The target is an ACT domain-containing protein from Rhodobacterales.

Target sequence: MTSRVRDGQEMIRQMAPKLLPGRFVFRTISDPDEAARLLPLAQASFREAEGLSLILEARPEDRDAFRQITLEVHSALDGVGLSAAVTSELAAREIPVNLVAANHHDHIFVPEHLAEFACDALLRFSRAAGAGTEKD

Starting antibody Fv, with the heavy chain (HC) and light chain (LC) each numbered sequentially: VH: EVQLVQSGAEVKKPGSSVKVSCKASGYTFRKHYMHWVRQAPGQGLEWIGEINPHKGDTKYNQKFKDRATLTVDKSTSTAYMELSSLRSEDTAVYYCARGGHTFLHSLLDVWGQGTLVTVSS VL: DIQMTQSPSSVSASVGDRVTITCKASQSIDFELAWYQQKPGKSPKLLIYKVGHRASGVPSRFSDSGSGTDFTLTISSLQPEDFATYFCQQTAFSPDTFGGGTKVEIK

All structures and outcomes here are computed predictions rather than measurements, and real binding may differ.

The first round, HC H54L, was predicted to diminish binding greatly. In the starting design, this CDR-H2 histidine rested against F117 on a target helix. Leucine could also cover a phenylalanine in principle, yet the variant could not be placed reliably on the target, suggesting that the flat ring or its polarity mattered.

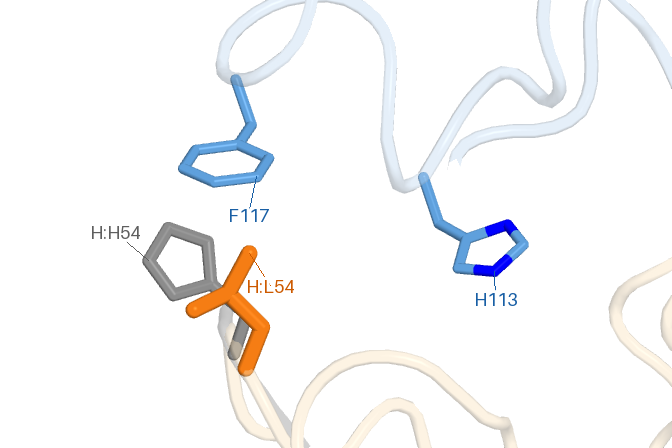
HC H54L near target H113 and F117, with the old side chain in gray, the new one in orange and target residues in blue. Only one of the repeated predictions is pictured each time, with dashes for its possible hydrogen bonds; the description keeps to bonds found in a majority of the models.

With HC S106R in CDR-H3, predicted affinity fell sharply. The serine had hydrogen-bonded to D64, in a target loop, through both its backbone and its hydroxyl. Arginine offered a complementary charge but gave no dependable complex, probably because it was too long for a site suited to a short hydrogen-bonding group.

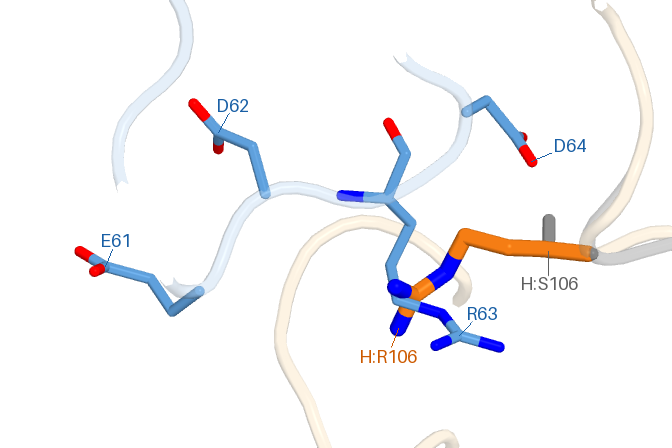
HC S106R laid onto the earlier design's pose, beside target E61, D62, R63 and D64.

Next door, HC H105T was expected to hurt badly. The histidine had lain against target D64 while its backbone hydrogen-bonded to the same residue. With threonine, the binding mode became uncertain. A side chain branched so near the backbone may have disturbed the loop shape that presented this bond.

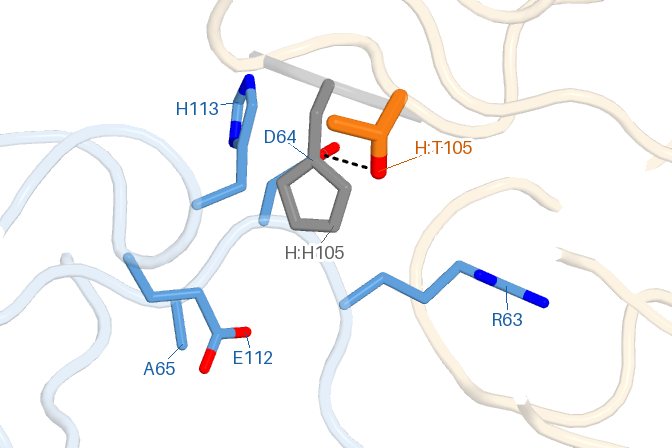
HC H105T with target R63, D64, A65, E112 and H113.

HC K31R, in CDR-H1, was inferior to the starting design by the score. The lysine had donated a hydrogen bond to the backbone of target R93, bonded to H113 through its own backbone, and lain along L114 and F117. Arginine kept the charge but left the docking unsettled, so the reach and shape of lysine seemed to count too.

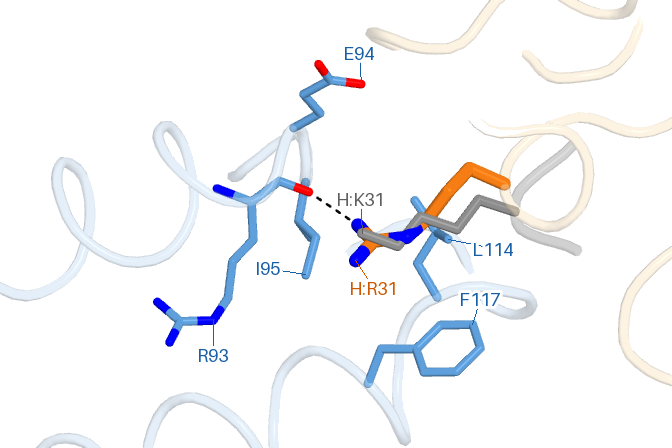
HC K31R among target R93, E94, I95, L114 and F117.

The CDR-L3 variant LC D96Q was predicted to bind far more weakly. The aspartate had formed a salt bridge with target R63, which a neutral amide cannot reproduce. No reliable complex emerged with glutamine, pointing to that charge pair as a likely anchor.

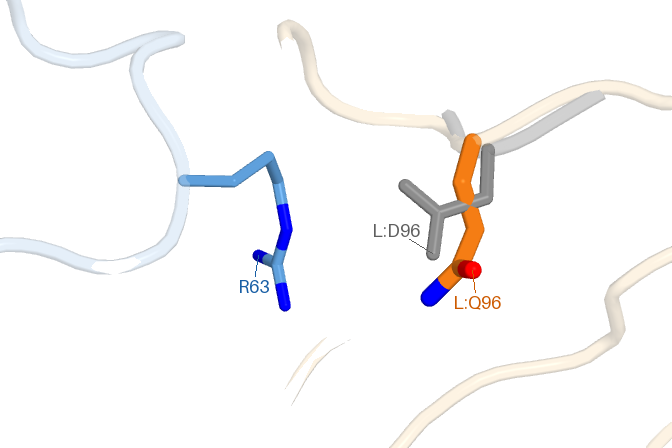
LC D96Q and target R63.

HC N52Y left predicted affinity about the same. The CDR-H2 asparagine had only grazed target H113, whereas tyrosine lay against it and hydrogen-bonded to its backbone. The added contacts brought no evident benefit, perhaps because accommodating the ring cost as much as it returned. The starting design remained the running best.

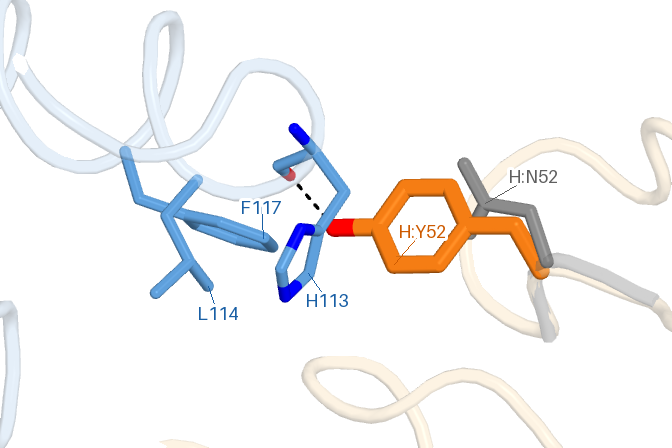
HC N52Y beside target H113, L114 and F117.

HC F103G, in CDR-H3, was predicted to boost binding and became part of the running best. Phenylalanine had pressed against target F66 and P96, while glycine only skimmed P96, P111 and H113. Elsewhere, LC E32 settled against target R27 and formed a salt bridge with it, while HC K31 lost its packing with target F117 and HC H105 its packing with D64. Removing the ring may have let the antibody seat itself differently, with gains that outweighed the lost hydrophobic contact.

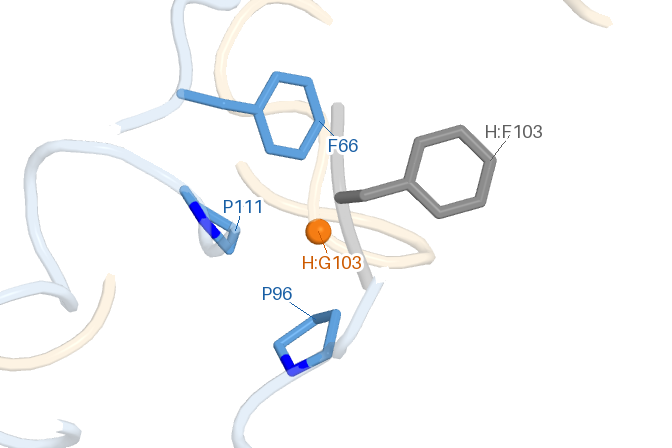
HC F103G with target F66, P96 and P111.

Against this new running best, predicted affinity fell with HC K59Q. The CDR-H2 lysine had sat close to target R63, an apparent repulsion, and glutamine replaced that with a hydrogen bond to R63. These contacts did not explain the result. One possibility is that the lysine helped balance the antibody's acidic residues around the same arginine.

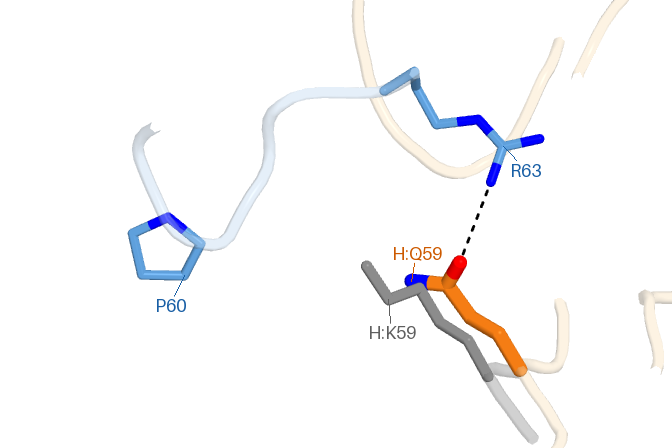
HC K59Q near target P60 and R63.

The following round, HC G103I, was far inferior by the score. Glycine had made only glancing contact with target P96, P111 and H113, and isoleucine left the antibody without a trustworthy placement. Bulk alone was an unlikely cause, since the larger phenylalanine had docked. The branched side chain may have restricted a backbone shape that glycine adopted easily.

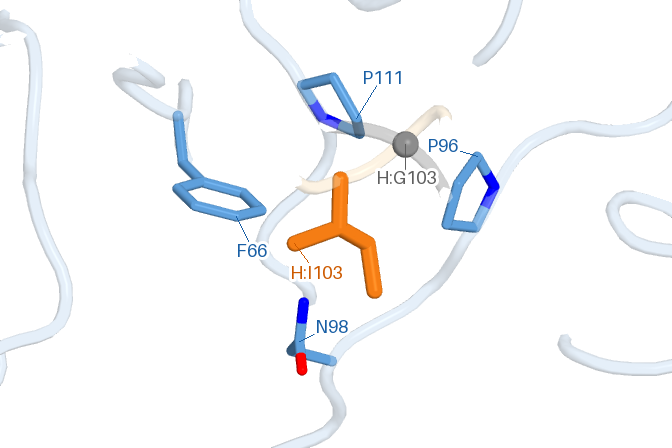
HC G103I with target F66, P96, N98 and P111.

LC T91Y, in CDR-L3, was predicted to diminish binding. Both threonine and tyrosine merely brushed target R63 and D64, so the ring added little directly. HC H105 regained its packing with D64 and HC S106 gained a hydrogen bond to R63, but LC E32 no longer lay snugly against target R27. The extra bulk may have shifted the interface unfavorably.

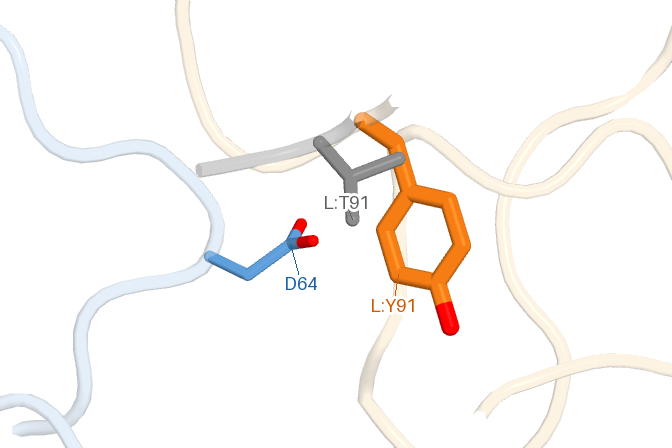
LC T91Y beside target D64.

HC H105K was expected to hurt. In the running best, the histidine hydrogen-bonded to target D64 through both backbone and side chain. Lysine kept the backbone bond but traded the other for a salt bridge with target E112, and the packing between LC E32 and target R27 was again lost. Together with the threonine result, this suggested that histidine's fit beside D64 was worth more than a new charge pair.

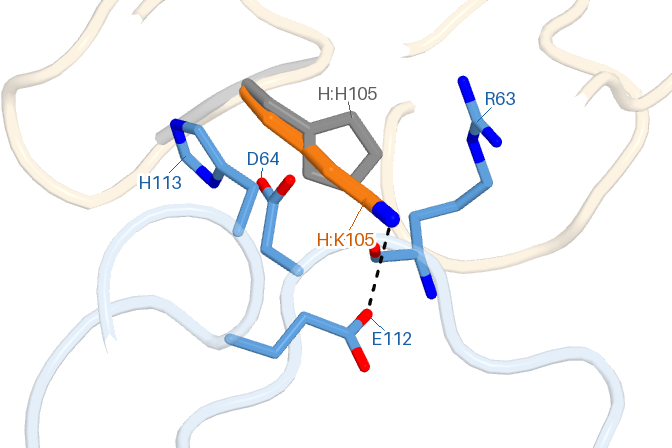
HC H105K among target R63, D64, E112 and H113.

LC D30N, in CDR-L1, was roughly level with the running best by the score and was not kept. The aspartate had formed a salt bridge with target R27 in the starting design, but by this round it lay only at the fringe of R27, T28 and I29. Asparagine stayed similarly peripheral, also approaching target E34, while LC F31 gained contact with target S30. The charge seemed dispensable in this setting.

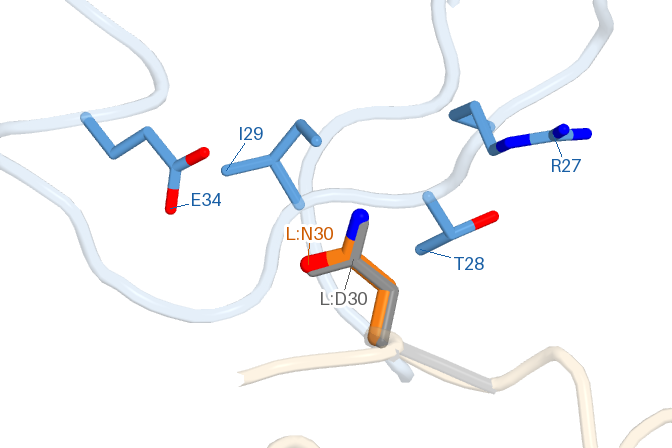
LC D30N near target R27, T28, I29 and E34.

Predicted affinity fell steeply with LC D96Y. Tyrosine removed the charge that had paired with target R63, and no credible docking remained. Since an amide and an aromatic ring had both fared poorly here, loss of the salt bridge was the simplest shared explanation.

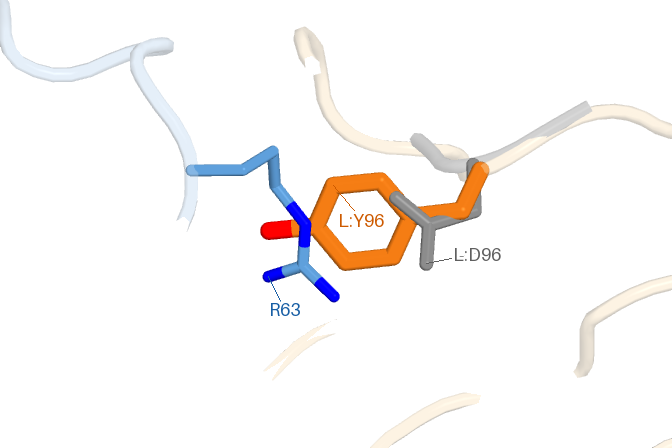
LC D96Y laid onto the earlier design's pose, with target R63.

The HC N52R variant was predicted to bind more weakly. Arginine made fuller contact with target H113 than asparagine had, and HC H105 came to rest against target D64, so the contacts alone did not account for the decline. Partly burying a charge without a salt bridge may have been costly. As with tyrosine, more contact from this position brought no advantage.

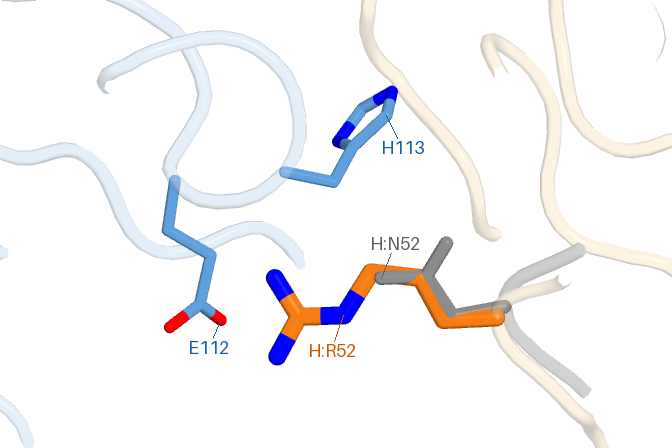
HC N52R beside target E112 and H113.

HC K31N was expected to hurt severely. The lysine still hydrogen-bonded to target R93 and H113 and lay along L114, whereas the asparagine variant had no well-defined position on the target. Asparagine was probably too short to reach the R93 backbone, and it lacked both the charge and the hydrocarbon stem of lysine.

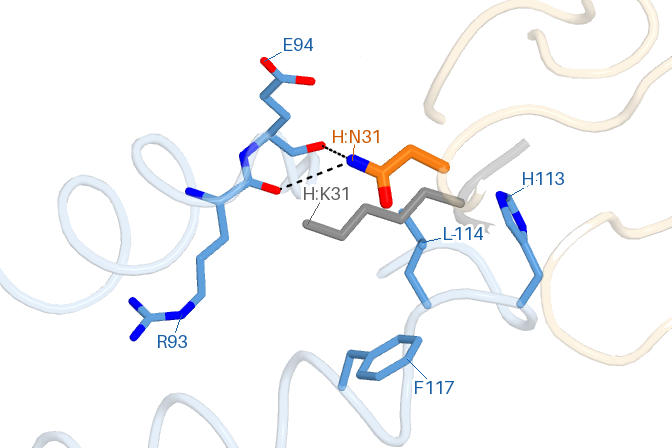
HC K31N with target R93, E94, H113, L114 and F117.

With LC F93H in CDR-L3, predicted affinity rose, and the change joined HC F103G in the running best. Phenylalanine had leaned on target R59 and E61. Histidine kept the contact with E61 and formed a hydrogen bond to R59, while LC F31 gained contact with target S30. A polar ring plausibly suited this highly charged loop better than a purely hydrophobic one.

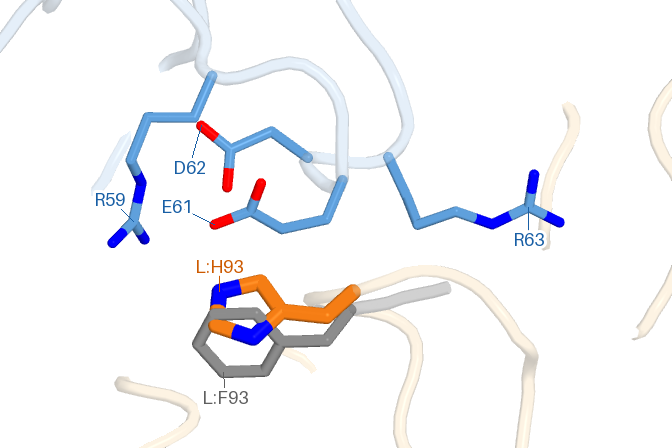
LC F93H alongside target R59, E61, D62 and R63.

HC T102K, in CDR-H3, was superior to that running best by the score and was carried forward. Lysine, like threonine, made only marginal contact with target P96, so its own contacts did not explain the gain. Nearby HC L104 now rested against target F66, however. The change may have adjusted the loop so that leucine covered some of the surface once contacted by HC F103.

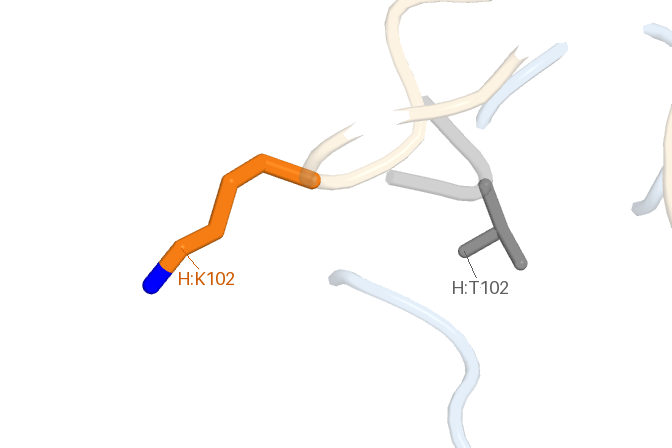
HC T102K with the old binder laid onto the new pose and no target residue close enough to be drawn.

The best design overall combined HC T102K/F103G with LC F93H. It had a confidently modelled interface and was predicted to bind far more tightly than the starting design.

Its sequence: VH: EVQLVQSGAEVKKPGSSVKVSCKASGYTFRKHYMHWVRQAPGQGLEWIGEINPHKGDTKYNQKFKDRATLTVDKSTSTAYMELSSLRSEDTAVYYCARGGHKGLHSLLDVWGQGTLVTVSS VL: DIQMTQSPSSVSASVGDRVTITCKASQSIDFELAWYQQKPGKSPKLLIYKVGHRASGVPSRFSDSGSGTDFTLTISSLQPEDFATYFCQQTAHSPDTFGGGTKVEIK

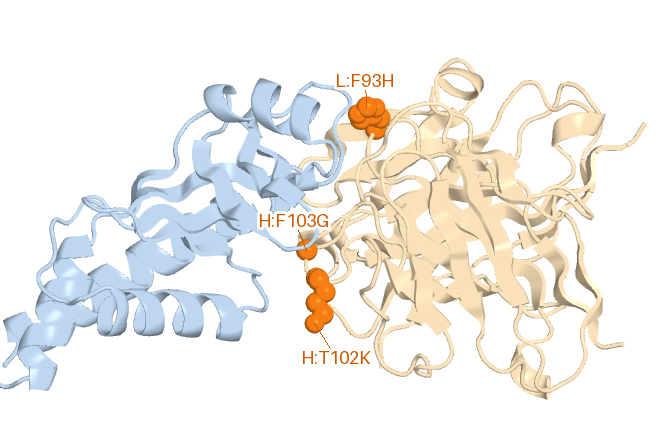
The whole final complex, with the target in pale blue, the binder in pale orange and the side chains that differ from the start as orange spheres.

The predictions favored a binder that held the target's R59 to D64 loop with closely matched polar groups. Target R63 called for an acid at LC 96 and also paired with HC E50, which was never varied. Target D64 was best served by histidine at HC 105 and a small serine at HC 106, both bonding through their backbones. At LC 93, beside target R59 and E61, a ring able to hydrogen-bond was preferred.

On the target's helices, the predictions favored lysine at HC 31 to reach the R93 backbone and histidine at HC 54 against F117. Near target F66 and P96, the preferred CDR-H3 had lysine at 102 and glycine at 103, leaving HC L104 to supply hydrophobic contact. Close pairing of LC E32 with target R27 accompanied the better designs, though it was not tested directly.

The changes to avoid, by these predictions, were neutralizing LC D96, replacing HC K31 even with arginine, placing branched side chains at HC 54, 103 or 105, and adding bulk at HC 106 or LC 91. Larger residues at HC 52 and an amide at LC 30 offered no gain, and HC K59 was better kept than exchanged for glutamine, despite the like charge of target R63 beside it.